# Nanobody mutations against a TIGR02444 family protein

The nanobody covers a largely helical surface of a TIGR02444 family protein from Kordiimonas sediminis, where charged and polar side chains mingle with hydrophobic ones. All structures and binding outcomes here come from computation, not experiment.

Target sequence: MKDAFLDAQDRFGMDINLALLFLYLDQHNKHLTGDTIKELYSLSHHWQSVHLAPLRQRRRSAQGTADYDDLKAQELRLEKQEQKALVAACKPCDGSGRLAAEYLKSLALPQTLQAKLLKLKSQD

Starting nanobody: QVQLVESGGGLVRTGGSLRLSCAASGSISEFAAFKWYRQAPGLQREWIATILSGGDPVYASSVEGRFTGSRENEETVYLYLNNLEPEDTAVYYCEVVDYDTGESYWGQGTQVTVSS

In silico complex, binder last:
Amino acid sequence: MKDAFLDAQDRFGMDINLALLFLYLDQHNKHLTGDTIKELYSLSHHWQSVHLAPLRQRRRSAQGTADYDDLKAQELRLEKQEQKALVAACKPCDGSGRLAAEYLKSLALPQTLQAKLLKLKSQD
Amino acid sequence: QVQLVESGGGLVRTGGSLRLSCAASGSISEFAAFKWYRQAPGLQREWIATILSGGDPVYASSVEGRFTGSRENEETVYLYLNNLEPEDTAVYYCEVVDYDTGESYWGQGTQVTVSS
């Protein structure tokens, strides 16, 4: 199951933070307005394209060098900051939703990978 | 500690334009986002725009195409309100979110009144 998240991230551009947030909301019978979803998608895209993707490329190229551990630490800090940004923008309301399913569908993941991810329980 | 001051509100006729500004004082994260909200009397506060450090702003559907956000610098953002209608009458608020702690800081708001 952990490998399924990494596979979705690395091969299909899934933002693990956003996917986990949506799984949590779906499992707790929370839904989001269209505007909130729009903001979350925009924050996710911004963090992934502007900050994380370039840094991950640098980290992978630095494997086996003195720079690797520092780049990995920078990547973790950015992921934590993104998590704070997503949570701060999240304005949930009561109601059933399919937030995670719609997100995974939007990424065109293979259906077997989508099914694996949707079976997972959210963390607290 | 961050303090925010909104300004630029006022009375304008339908079809008019205004520029709102939000200025932060204190220490803010370079990744902090400025957000704009509005609250009409008797309604819940409505998110209308998020202005990121870098990248394009994102807008609520109700204002997209009419409102434009921009960032002057790390401490000041603007919101340009165009083609205003009476339904845009509200107190407009600025928020900064500290992405290290997840805490929010709010201004006191600036009144926009659109007359027919």

Numbering is sequential along each chain, not an antibody scheme. At the start, the binder's CDR1, CDR2 and framework meet the target stretch from D35 to H51, while CDR1 and CDR3 reach target residues between L78 and A88. Each round mutates the template, the best design so far, and is compared with it.

## Round 1

F31H, in CDR1, ranks higher and becomes the template. Phenylalanine rests against target W47, H51, L78 and Q81; histidine keeps the first three. A smaller, more polar ring may suit this partly polar patch, although no new contact explains the gain.

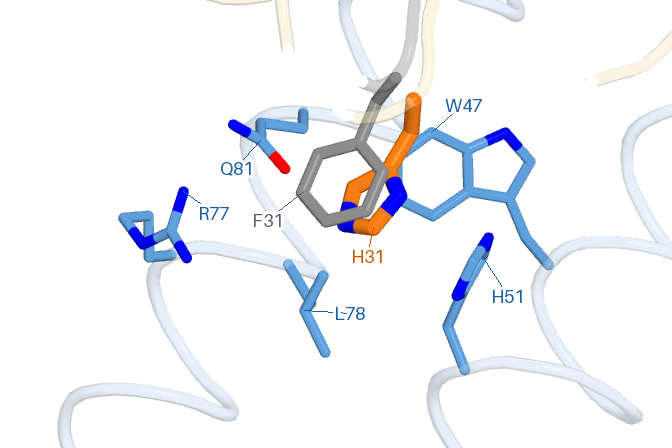
F31H beside target W47, H51, R77, L78 and Q81, with the old side chain gray, the new one orange and target residues blue. Each close-up shows one of several predicted models, with close polar atoms joined by dashes; the discussion ignores those that don't recur across predictions.

## Round 2

S53E+G54S+V58F, in CDR2, is predicted to bind much more weakly. Binder E53 gains hydrogen bonds to target H46 and H51, but position 54 loses its backbone bond to H46, and F58 trades target K38 for L43. Binder H31 shifts from target H51 to Q81, T50 loses packing with target E39, and binder E46 approaches the like-charged target D35. The larger ring may displace its neighbours.

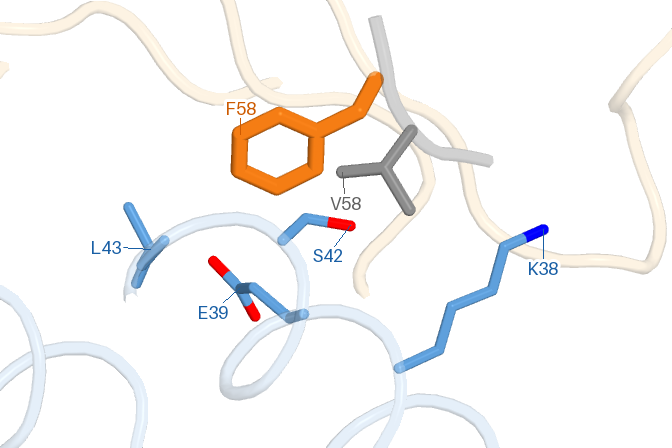
V58F with target K38, E39, S42 and L43.

## Round 3

S53T+Y59F+T101V is a poorer predicted binder. In CDR2, T53 gains a backbone hydrogen bond to target H46 as G54 loses its own, and F59 preserves the backbone bond to target K38. In CDR3, V101 gives up a faint contact with target K84, and V97 leaves target A88. Binder L52 reaches target L43, apparently too little compensation.

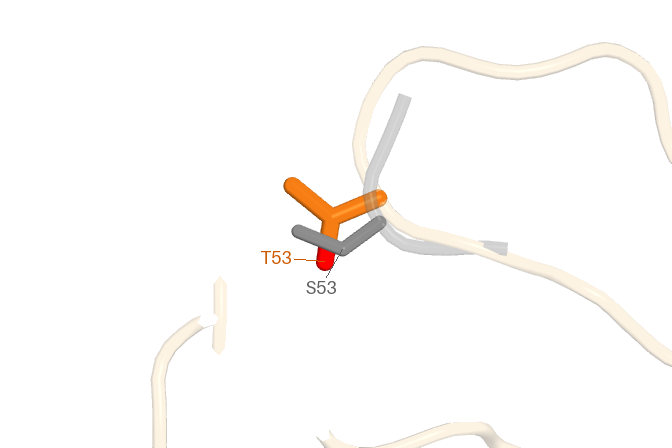
S53T, with no target residue near enough to draw.

## Round 4

H31N+S53T+Y59V ranks far lower. Binder N31 hydrogen-bonds to target Q81 but abandons the ring's contacts with W47, H51 and L78. Binder V59 keeps the backbone bond to target K38, and the shifts at binder 52, 53, 54 and 97 repeat round 3. The steeper fall suggests that position 31 needs a ring, though V59 could contribute.

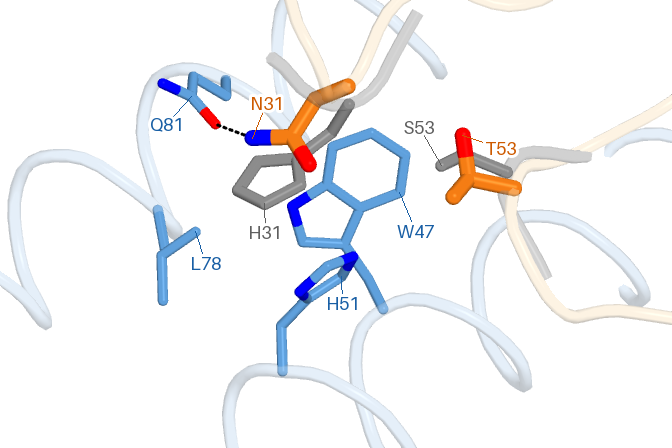
H31N and S53T, with target W47, H51, L78 and Q81.

## Round 5

Y99F+T101N+G102S, in CDR3, is predicted to be strongly deleterious. Binder F99 retains target W47 and A85 but loses Q81, N101 no longer brushes target K84, and S102 grazes it as glycine did. Binder V97 again leaves target A88. These modest changes hardly explain the drop; replacing flexible glycine may strain the loop.

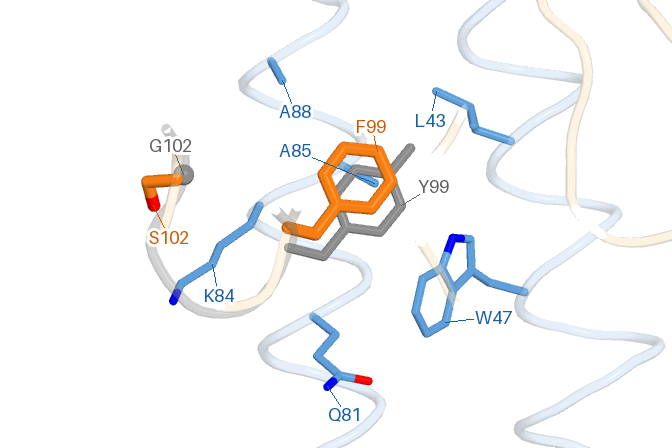
Y99F and G102S, with target L43, W47, Q81, K84, A85 and A88.

## Round 6

With S53N+Y99P+G102N, predicted binding is much weaker. Binder P99 keeps only target Q81, losing W47 and A85, while N53 and N102 make glancing contacts. Binder G54, V58 and V97 lose their links to target H46, E39 and A88, respectively. Proline is probably too short and rigid to replace tyrosine.

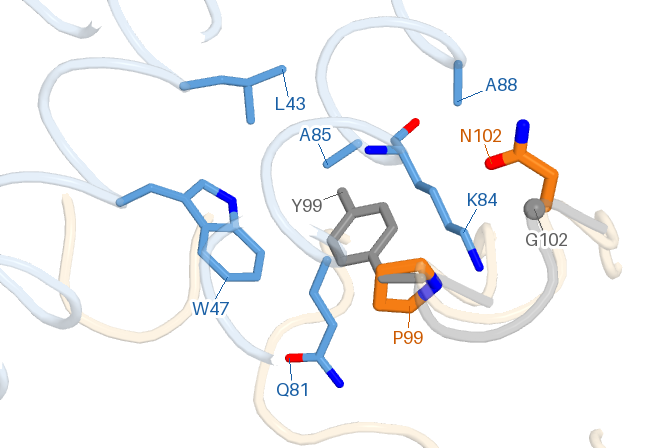
Y99P and G102N, with target L43, W47, Q81, K84, A85 and A88.

## Round 7

G54L+D100E+G102S also ranks far lower. Binder L54 keeps the backbone bond to target H46 and adds contact with V50, but the longer E100 forfeits aspartate's hydrogen bond to target Q81. Binder Y99 and V97 lose target Q81 and A88, while H31 gains a bond to Q81 and L52 reaches target L43. Two glycines are replaced, so altered loop shape is a plausible cause.

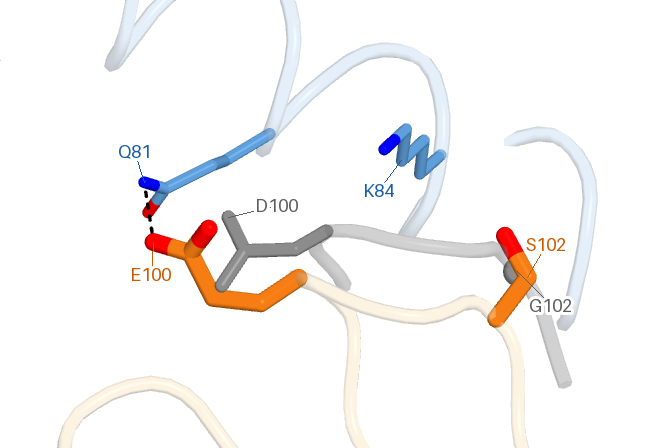
D100E and G102S beside target Q81 and K84.

## Round 8

V58I+Y99G+G102R is a far poorer predicted binder, and the complex cannot be modelled reliably. In the template, V58 lies against target K38, E39 and S42, and Y99 against W47, Q81 and A85. Removing the side chain at 99 is a likely contributor, but its effect is not isolated.

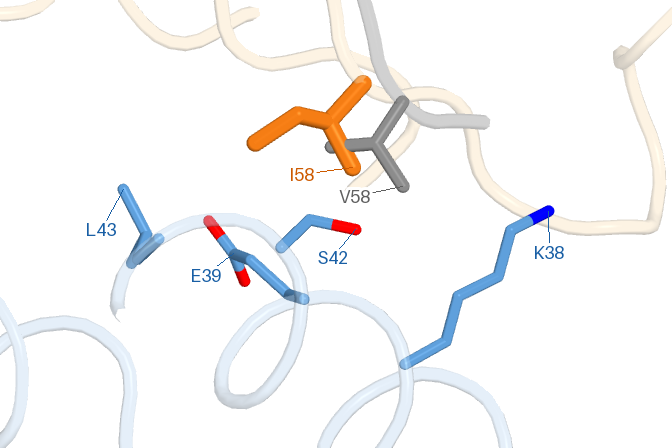
V58I with target K38, E39, S42 and L43.

## Round 9

V97A+Y99L+D100E, in CDR3, ranks lower. Binder L99 preserves tyrosine's contacts with target W47, Q81 and A85, and S53 gains a hydrogen bond to target H46. However, the shortened A97 scarcely reaches target A88 and E100 loses the bond to Q81, pointing to those two mutations more than the leucine.

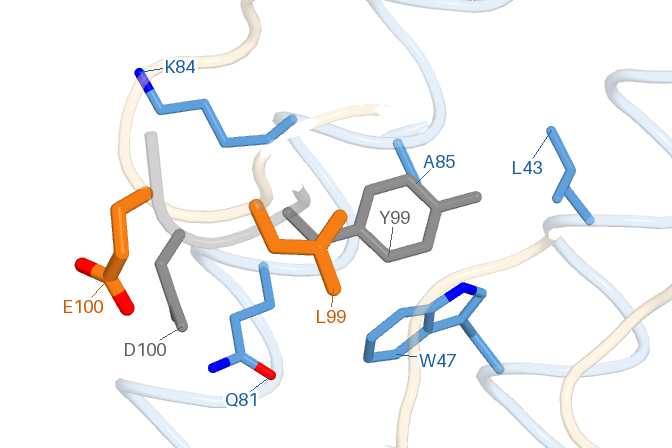
Y99L and D100E, with target L43, W47, Q81, K84 and A85.

## Round 10

S29D+L52F+Y99L is predicted to bind more tightly and becomes the template. In CDR1, D29 hydrogen-bonds to target Q81, where serine made no lasting contact, and H31 also bonds to Q81. In CDR2, F52 extends leucine's contact with target H46 to S42 and L43. Binder L99 keeps tyrosine's partners. The broader ring and new bonds appear to outweigh V58 losing target E39 and D100 losing its Q81 bond, though no mutation can be credited alone.

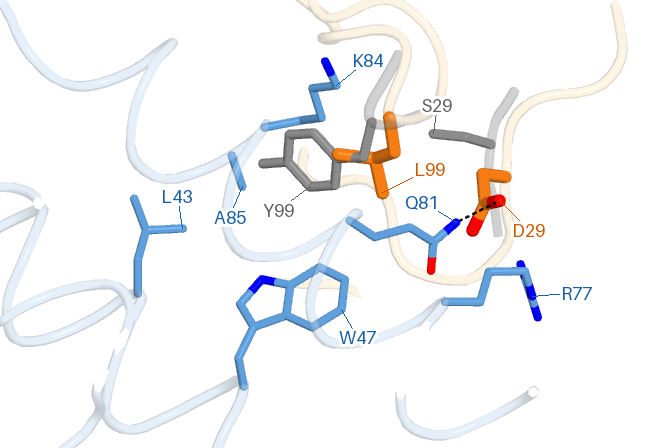
Y99L and S29D, with target L43, W47, R77, Q81, K84 and A85.

## Round 11

G54V+Y59W+L99S ranks far below the new template. Binder V54 exchanges the backbone bond to target H46 for contact with V50, while W59 keeps the backbone bond to K38. Small, polar S99 loses target W47 and A85, probably leaving hydrophobic surface uncovered. Binder D100 takes over from D29 in bonding to target Q81.

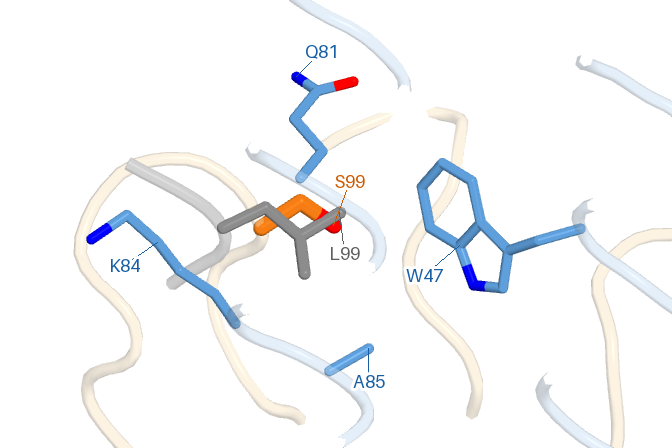
L99S with target W47, Q81, K84 and A85.

## Round 12

D100H is predicted to be neutral and is not carried forward. Both side chains only skim target Q81 and K84, and the loss of binder H31's bond to Q81 has little apparent cost. In this template, position 100 seems not to need a negative charge.

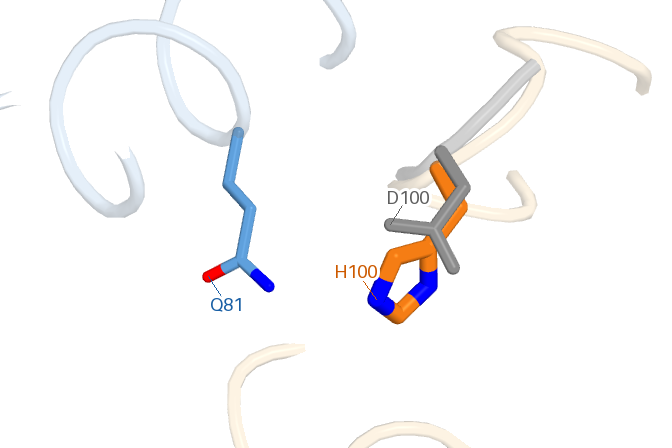
D100H beside target Q81.

## Round 13

G55N+D56H+P57A, in CDR2, is a better predicted binder and becomes the template. Binder positions 55 and 57 stay clear of the target, while H56 lightly meets target S42, H45 and H46, which aspartate did not. Binder V58 regains target E39. Such small contact changes explain little; the loop may simply settle more favorably.

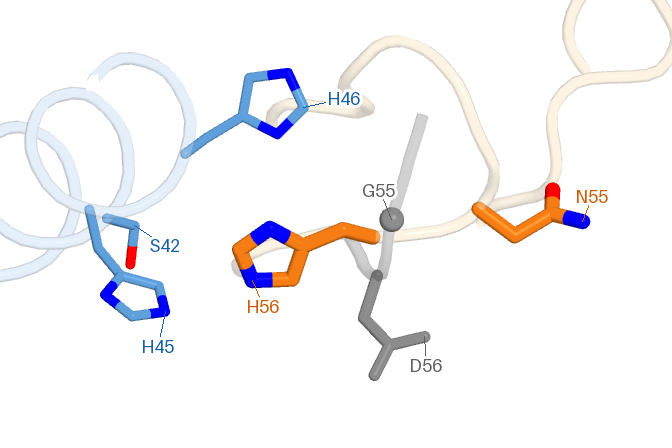
D56H and G55N, with target S42, H45 and H46.

## Round 14

D29L+L99K+D100N is predicted to be strongly deleterious, with no dependable binding geometry. The template's D29 forms a salt bridge with target R77 and a hydrogen bond to Q81, neither available to a leucine side chain. K99 would also bring charge to a hydrophobic contact with target W47 and A85. Either probably matters more than the peripheral position 100.

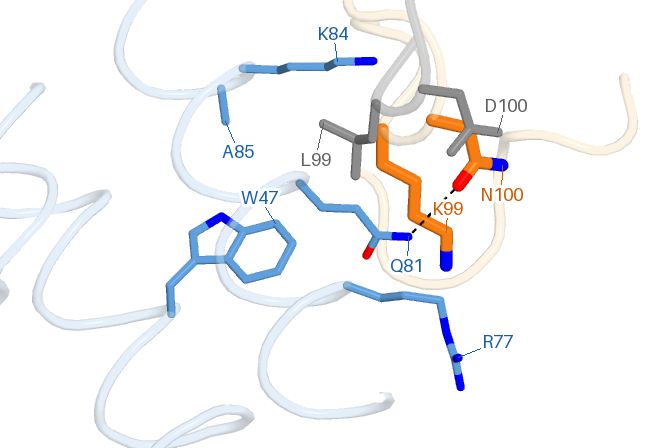
L99K and D100N, with target W47, R77, Q81, K84 and A85.

## Round 15

K35Y+H56L+L99H ranks far lower, and its placement on the target is uncertain. Tyrosine cannot reproduce the salt bridge from binder K35, in CDR1, to target E39. The other mutations alter the light contact at binder 56 and make 99 more polar beside target W47 and A85, so the cause is unresolved.

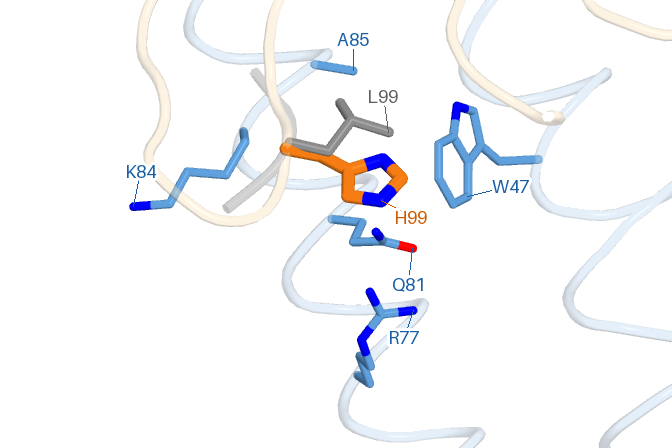
L99H, laid onto the template's pose, with target W47, R77, Q81, K84 and A85.

## Round 16

For F52L+V58F+G102P, predicted binding weakens sharply. Binder L52 keeps target L43 and H46 but loses S42, and P102 still only grazes K84. As in round 2, F58 trades target K38 for L43 and binder T50 loses packing with target E39. The repetition suggests that phenylalanine is too bulky here, although proline may also distort CDR3.

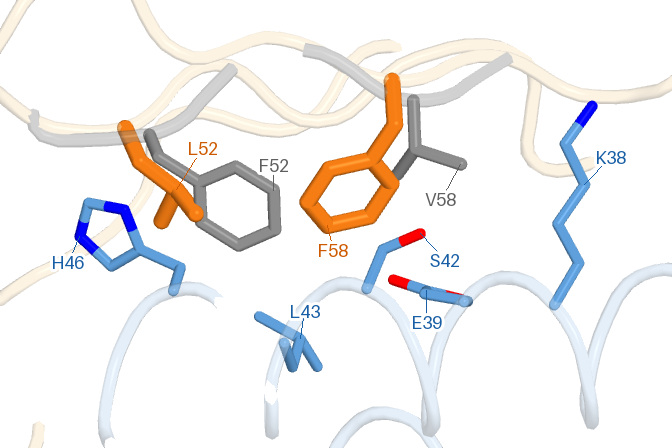
V58F and F52L, with target K38, E39, S42, L43 and H46.

## Round 17

K35I alone ranks far lower and yields no trustworthy model of the complex. Binder K35 pairs with target E39 despite lying near the like-charged target K91. Isoleucine removes both interactions, so the salt bridge appears to be worth much more than the repulsion costs.

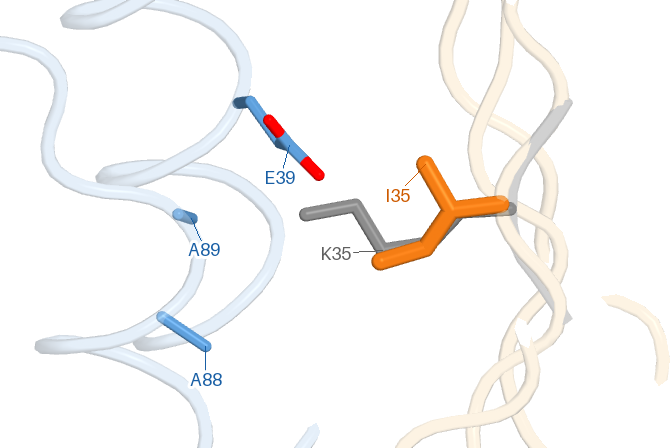
K35I, laid onto the template's pose, with target E39, A88 and A89.

## The final design and what the predictions favor

The best design is the round 13 template, carrying S29D+F31H+L52F+G55N+D56H+P57A+Y99L. It ranks far higher than the start, and its interface is predicted with confidence.

Final nanobody: QVQLVESGGGLVRTGGSLRLSCAASGSIDEHAAFKWYRQAPGLQREWIATIFSGNHAVYASSVEGRFTGSRENEETVYLYLNNLEPEDTAVYYCEVVDLDTGESYWGQGTQVTVSS

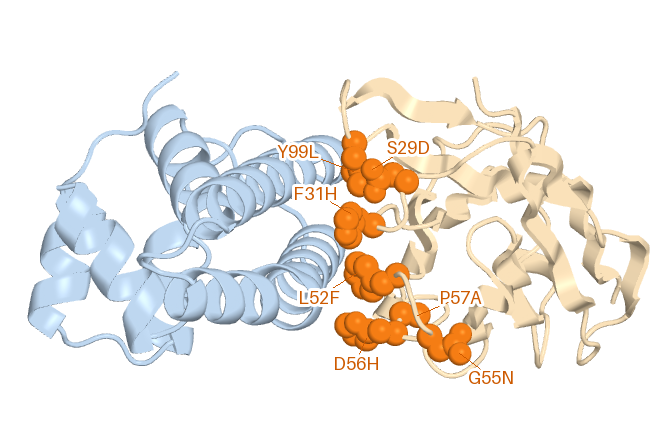
The whole final complex, with the target pale blue, the binder pale orange and side chains that differ from the start as orange spheres.

The predictions favor a polar network on the target's D35–E39 stretch. Binder K35 pairs with E39, supported by hydrogen bonds from binder T50 and framework W47. Binder S61 bonds to target D35, while E64 and the backbone of 59 hold target K38.

Along the rest of the site, they favor histidine at binder 31 against target W47, H51 and L78, and a hydrophobic leucine or tyrosine at 99 against target W47 and A85. The best design also places an acid at 29 near target R77 and Q81, an aromatic ring at 52 over target S42, L43 and H46, a hydrogen-bonding serine at 53 beside target H46, and compact valines at 58 and 97.

The clearest change to avoid is removing the binder's lysine at 35. Tiny or polar residues at 99, larger ones at 58, and replacement of the glycines at 54 and 102 also accompany much weaker predicted binding, although each appears only in combination with other mutations.